Scientist: The surface this nanobody covers is a patch of strands and neighbouring loops on a cupin domain-containing protein from Streptomyces.

The target is: MTASADGPAARARRAAGPVRKFGRPLAEGVTLNDLVLPRAIGKDMPFTLNTAVVEAGAELPLHSHPQHEIWVVSTGRGVLVRGEETFPIGEGDVVLFESGIEHHLTNTGADELRLVSVYWGDTC

The starting binder is: QVQLVESGGGLVQAGGSLRLSCAASGYNPDTETIGWFRQAPGKEREGVAAMIAKKGKTLYADSVKGRFTISRDKGKNTVYLQMDSLKPEDTATYYCAAYHPFDPGDDQIHWGQGTQVTVSS

Predicted starting complex, target first:
């Protein structure tokens, strides 16, 4: 018998519910939700975790940043411009942005496009 | 560096009005979004109104749309929140905040210290 399957700590974590989010607008029809991590793992994480919501027909404008970034598309679909590449993305896709690469996303679907983003590093 | 100082809070009766001010030294409207957030006791801090970087497009939470107006005084770096038709549910500490729209994480947000608004029934 191991404590990892159903120990008190595991039950306590499940009972605490989902990680809280703090939403802020990035652009018209685009919201970034900063995830508020528990103190035990918060400030010392080597990455930042966010979700983003892009309303139908909205755009995440062309931008870049010094962090590396990964997107995981949770729902919806769109067209991504990454550097010189243009390609569709949809549910389940994983996309990498190396430090400084410009990117622009358009929600081409009829519903919200939702993604999880992970940022790390600070290189340009 | 950005420094934000809120003022103008107070006690007001339901149906009344208040205007909050945010003195935003070092704020660059071409690159930073500035907005108002509020937090009632025991609740999460929530966005109320924002003025998006560069174009200054204004956005509002549904709960305040039509009642609150965000604006900015040219050349003085002061951002306002005009609050009309106030309800007891609007009672909260109001915070001014500024951030680059695409910088990740809540630790990249510059917060003021907050000003209390209390709406009595």
């Amino acid at each position: 018998m191991t404590a990892s399957a159903d120990g008190p700590a595991a039950r306590a974590r499940r009972a605490a519910g989902p990680v809280r989010k703090f939403g802020r607008p990035l652009a018209e029809g685009v919201t970034l939700n900063d995830l508020v991590l528990p103190r035990a793992i918060g400030k010392d994480m080597p990455f930042t975790l966010n979700t983003a919501v892009v309303e139908a027909g909205a755009e995440l404008p062309l931008h870049s940043h010094p962090q590396h970034e990964i997107w995981v598309v949770s729902t919806g679909r769109g067209v991504l411009v990454r550097g010189e590449e243009t390609f569709p993305i949809g549910e389940g896709d994983v996309v990498l942005f190396e430090s400084g690469i410009e990117h622009h996303l358009t929600n081409t679907g009829a519903d919200e496009l939702r993604l999880v983003s992970v940022y790390w590093g600070d290189t340009c | 560096q950005v420094q934000l100082v809120e003022s103008g809070g107070g006690l007001v009766q339901a149906g009344g009005s208040l205007r909050l001010s945010c003195a935003a030294s070092g704020y660059n409207p071409d690159t930073e979004t500035i907005g108002w957030f509020r937090q009632a006791p025991g609740k999460e801090r929530e966005g109320v109104a924002a003025m998006i970087a560069k174009k200054g497009k204004t956005l509002y939470a549904d709960s305040v749309k039509g009642r609150f107006t965000i604006s900015r005084d040219k050349g003085k770096n002061t951002v306002y929140l005009q609050m009309d038709s106030l309800k007891p549910e609007d009672t909260a500490t109001y915070y001014c905040a500024a951030y680059h729209p695409f910088d990740p994480g809540d630790d990249q947000i510059h917060w003021g210290q907050g000003t209390q608004v209390t709406v009595s029934s």

How do they meet?

Colleague: Every structure and outcome here is a computed prediction, with no experimental measurement behind it. Numbering runs sequentially along each chain, without an antibody scheme. The binder's framework gathers around target F22, while CDR3 stretches across target R24 and L26 towards H63, Q67 and Y119. The starting binder is the current lead.

Scientist: How does the first trial, Y99→E/P104→N in CDR3, compare with it?

Colleague: It probably underperforms by a wide margin. Binder Y99 lies against target R24 and hydrogen-bonds to the backbone of P25, while binder P104 nestles against target T48, Q67 and Y119. Both rings give way to polar side chains, and the variant cannot be placed reliably. This pair doesn't separate their effects.

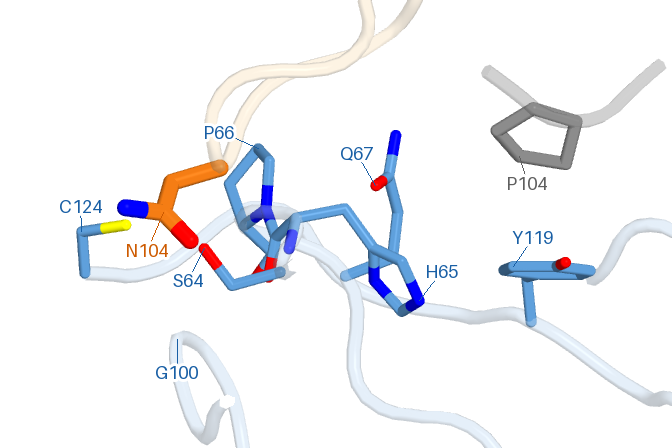
P104→N is overlaid on the earlier pose near target P66, Q67 and Y119, with the old side chain gray, the new one orange and target residues blue. In every panel, a dashed line is a polar contact in that particular model; the text counts only contacts that most of the models share.

Scientist: Does L59→V/Y99→S help, hurt or do nothing?

Colleague: It hurts, by the prediction. Binder L59, in CDR2, only grazes target P25 and A27, and valine is shorter. Serine keeps a hydroxyl at 99 but lacks tyrosine's reach and ring. That may be the cost, but the pose is uncertain and either mutation could contribute.

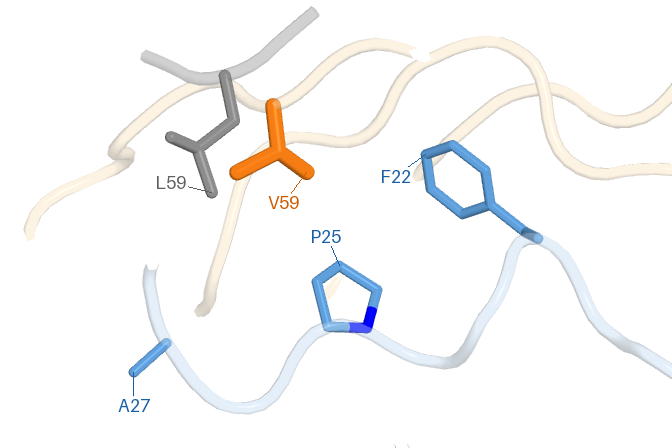
L59→V is shown near target F22, P25 and A27.

Scientist: What does Q108→N in CDR3 do to binding strength?

Colleague: Predicted strength is about the same, so Q108 stays. The glutamine has no consistent partner, and the shorter amide just brushes target R24. Binder G105 loses its backbone hydrogen bond to target D34, with no evident net cost.

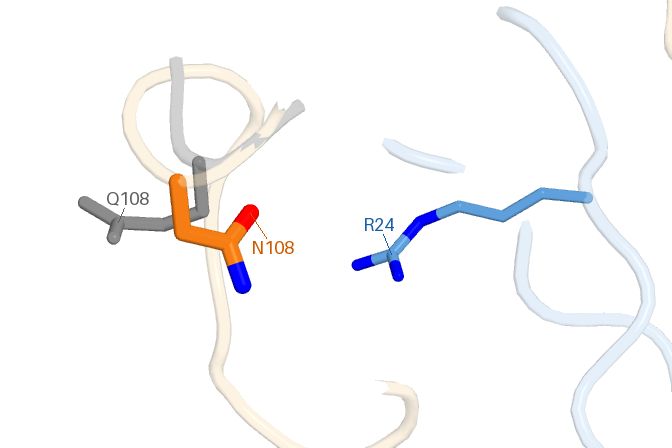
Q108→N is shown beside target R24.

Scientist: With Y99→E alone, is binding tightened or loosened?

Colleague: Greatly loosened, by the look of the prediction, and no dependable pose emerges. Glutamate might seem a natural partner for target R24, but its charge apparently cannot replace a ring lying against that arginine and a hydrogen bond to target P25.

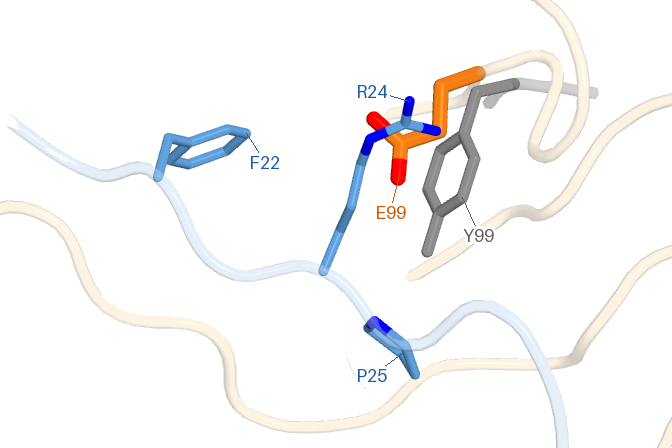
Y99→E appears with target F22, R24 and P25.

Scientist: Would you keep or drop F102→Q, also in CDR3?

Colleague: Drop it; predicted binding suffers. The phenylalanine sits among target L26, L60, P61 and H63, a largely nonpolar group. A flexible amide probably fills that space less well, though its placement is unresolved.

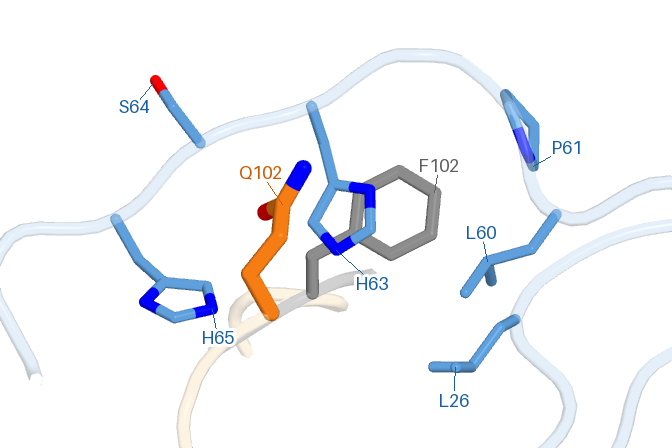
F102→Q is drawn among target L26, L60, P61 and H63.

Scientist: Could you tell me whether F102→D improves affinity?

Colleague: No, computed affinity drops, and the pose is again uncertain. Aspartate is short and costly to strip of water, so it is plausibly a poor substitute for a ring resting on the target's leucines.

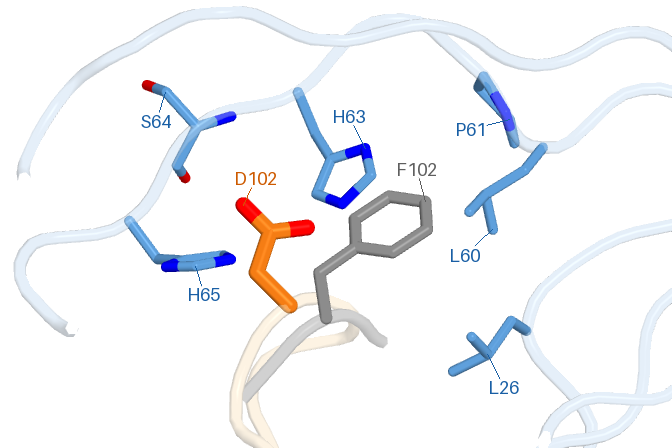
F102→D is drawn among target L26, L60, P61 and H63.

Scientist: How does its neighbour, D103→Q, fare against the current lead?

Colleague: It probably outperforms it, and becomes the current lead. The backbone hydrogen bond to target R24 survives, and glutamine adds a hydrogen bond to target Q67. Its longer, neutral side chain can both donate and accept, which may suit that loop's amide.

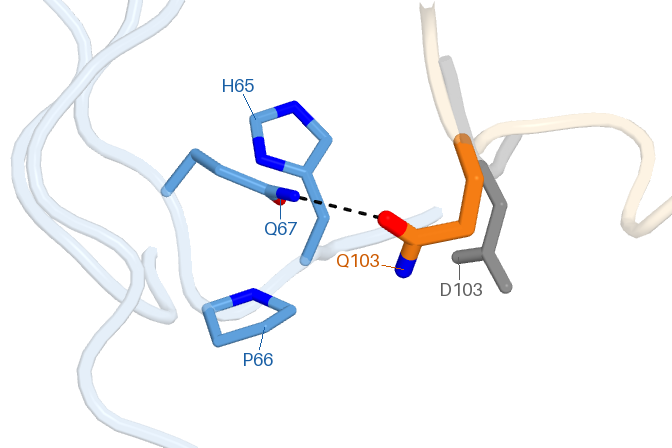
D103→Q appears beside target H65, P66 and Q67.

Scientist: With Q103 carried forward, how do you rate G105→S in the same loop?

Colleague: It is predicted to hurt. Glycine's backbone hydrogen bond to target D34 gives way to glancing contacts with R24, D34 and T48, although binder L59 settles onto target A27. The loop may need glycine's small size or backbone freedom here.

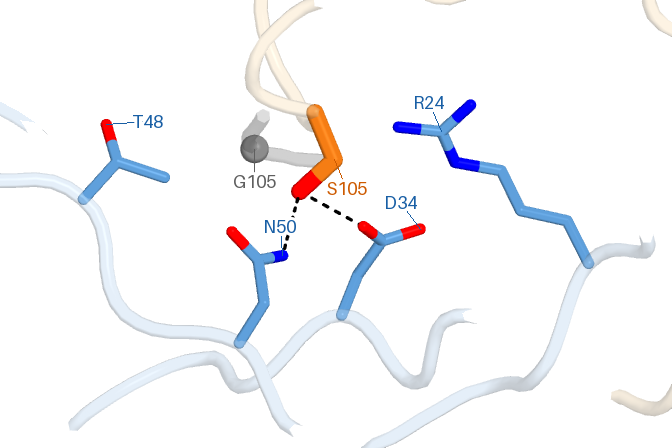
G105→S is shown with target R24, D34, T48 and N50.

Scientist: What is the impact of F102→V/G105→K on binding strength?

Colleague: Modelled strength falls sharply, leaving no trustworthy pose. Valine offers less surface to the patch around target L26, and lysine adds bulk where glycine bonds to target D34. Any attraction to that aspartate seems insufficient, but the blame can't be divided.

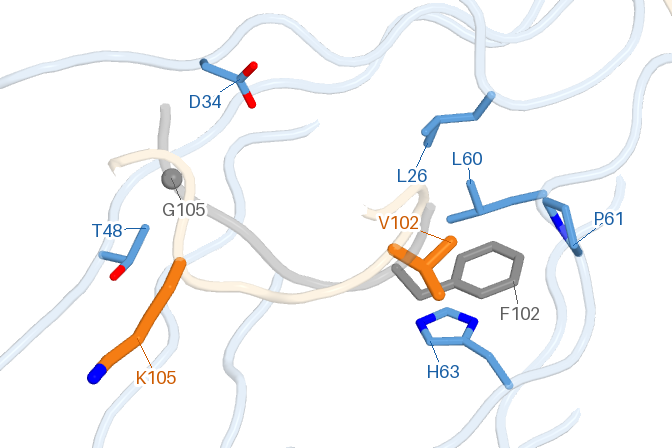
F102→V/G105→K is shown with target L26, D34, T48 and H63.

Scientist: Does I52→Y/Y99→L tighten or loosen binding?

Colleague: It loosens it markedly in the prediction. Binder I52, in CDR2, only skims target P25 and L26, and tyrosine needs more room. Leucine at 99 has neither a flat ring for target R24 nor a hydroxyl for P25. Either could matter, and the variant has no reliable placement.

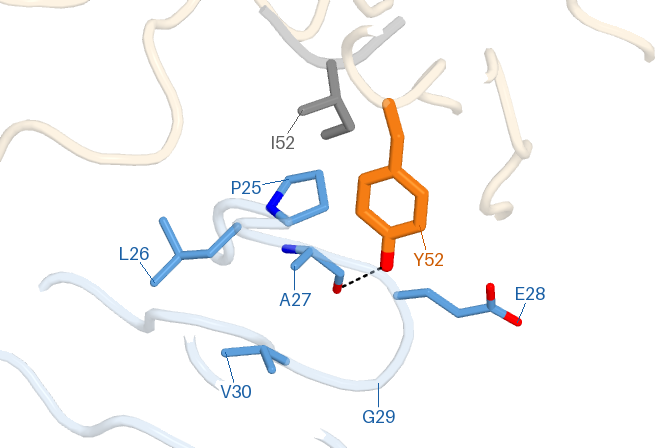
I52→Y appears near target P25, L26, A27 and E28.

Scientist: Is F102→G one to keep or drop?

Colleague: Drop it; binding is expected to suffer. Glycine makes a backbone hydrogen bond to target H63, but the ring's packing is gone, and binder P104 loses contact with target T48. The new bond apparently doesn't repay that loss.

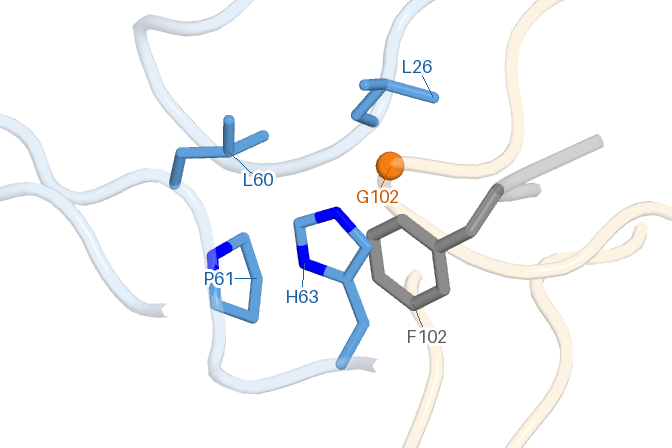
F102→G is drawn with target L26, L60, P61 and H63.

Scientist: Does Q108→D improve affinity?

Colleague: No, predicted affinity drops. Glutamine lightly touches target R24 in the current lead, whereas aspartate finds no lasting partner despite its complementary charge. Binder F37 comes off target F22, while binder E44 and D106 gain contact with target K21 and F22 respectively. These mixed changes don't clearly explain the result.

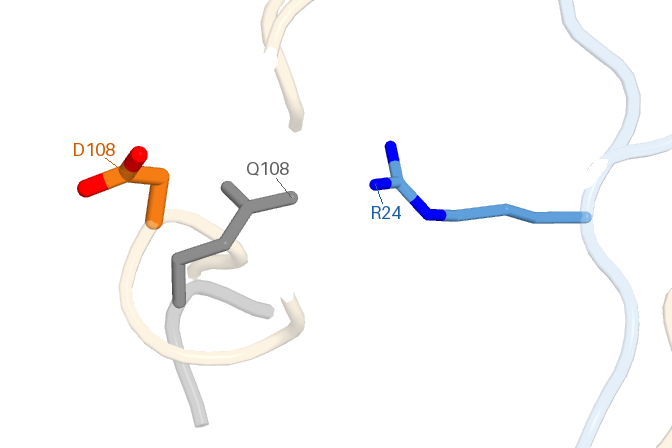
Q108→D is shown beside target R24.

Scientist: How do you evaluate D106→I/I109→F, both in CDR3?

Colleague: It probably outperforms the current lead, and both mutations are carried forward. Isoleucine keeps the contact with target D34 and adds F22, while phenylalanine takes over against target R24. Removing an acid beside D34 and offering the arginine a ring could each help, but neither is isolated.

The pose also shifts. Binder G47 gains a backbone-to-backbone hydrogen bond with target G23, and binder E44 and L59 settle against target R20 and P25 respectively. Meanwhile, binder Y99 loses its hold on target R24 and P25, and binder Q103 loses its backbone bond to R24.

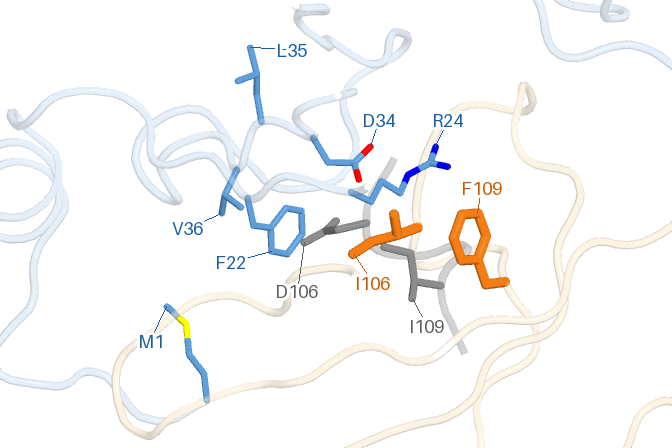
D106→I/I109→F appears with target F22, R24 and D34.

Scientist: On that design, is F102→L/P104→A helpful, harmful or neutral?

Colleague: Harmful, as modelled. Leucine still meets target L26 and H63, but trades P61 for Y119. Alanine only brushes target D34 and T48, where proline rests on T48, Q67 and Y119. Binder Y99 regains target R24, yet one or both smaller side chains presumably fit less snugly.

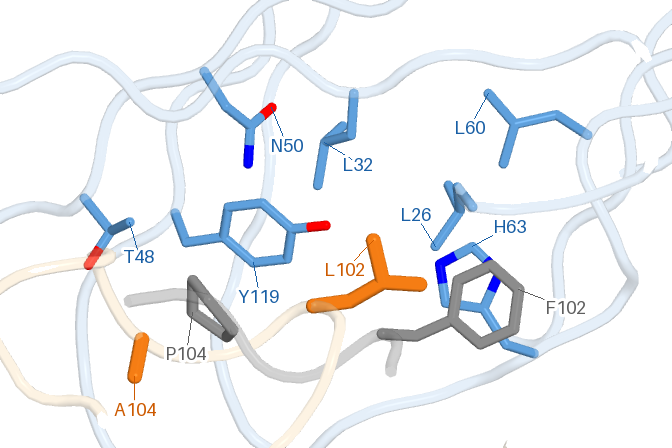
F102→L/P104→A is drawn with target L26, T48, H63 and Y119.

Scientist: How does Q108→N affect binding strength in this background?

Colleague: Computed strength is essentially unaffected. Neither amide holds a steady contact with the target, which fits the lack of change, and Q108 stays.

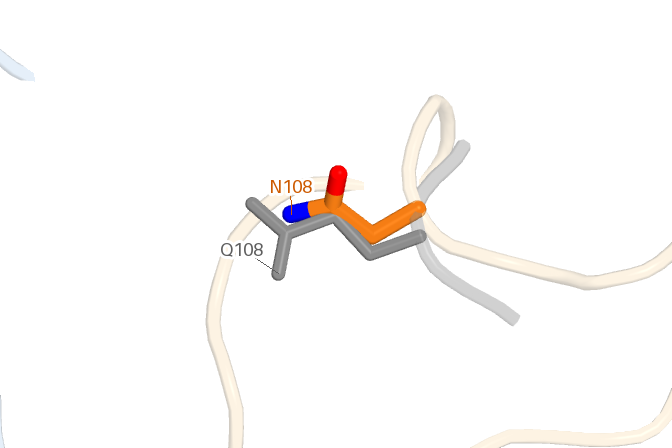
Q108→N is shown with no target residue close enough to draw.

Scientist: With P101→L in CDR3, is binding tighter or looser?

Colleague: Much tighter, the prediction suggests, so it is carried forward. Leucine keeps the backbone hydrogen bond to target R24 and adds nonpolar contact with target L26. Binder Q103 also recovers its backbone bond to R24, perhaps because removing proline's constraint lets the loop settle.

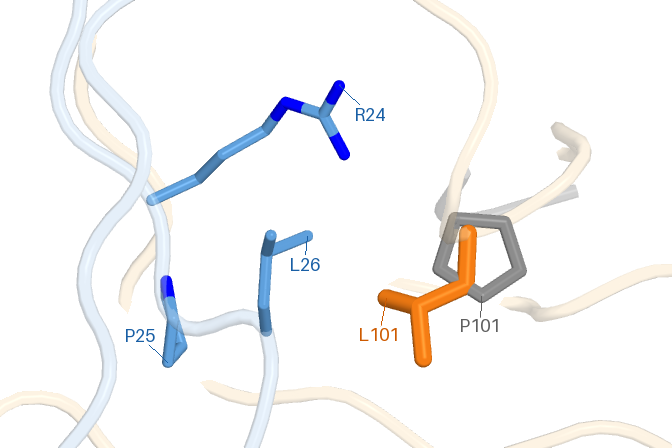
P101→L appears beside target R24, P25 and L26.

Scientist: Which design is best overall?

Colleague: The one carrying P101→L/D103→Q/D106→I/I109→F. It is predicted to bind far better than the start, with a confidently modelled interface.

Its sequence is: QVQLVESGGGLVQAGGSLRLSCAASGYNPDTETIGWFRQAPGKEREGVAAMIAKKGKTLYADSVKGRFTISRDKGKNTVYLQMDSLKPEDTATYYCAAYHLFQPGIDQFHWGQGTQVTVSS

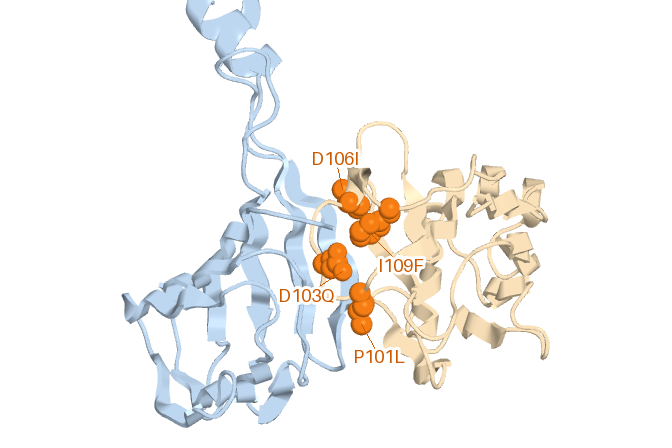
The final complex shows the target in pale blue and the binder in pale orange, with side chains that differ from the start as orange spheres.

Scientist: So what does this target want from a binder?

Colleague: The predictions favor a CDR3 that combines nonpolar packing with well-placed hydrogen bonds. That means leucine at binder 101 against target L26, phenylalanine at 102 among target L26, L60, P61 and H63, and glutamine at 103 reaching target Q67. They favor keeping glycine at 105 and probably proline at 104, though that proline is only changed alongside other mutations. Binder I106 and F109 are favored as a pair, covering target F22, D34 and R24. The framework supports them, with binder F37 on target R24, binder R45 on target F22, and salt bridges from binder E44 and K65 to target R20 and E28.

The predictions disfavor small or polar replacements at binder 102, added bulk at 105, and acids at 99 or 108, even with target R24 nearby. Tyrosine remains the safer choice at 99, although the evidence comes from before the pose shift and it is not among the final contacts.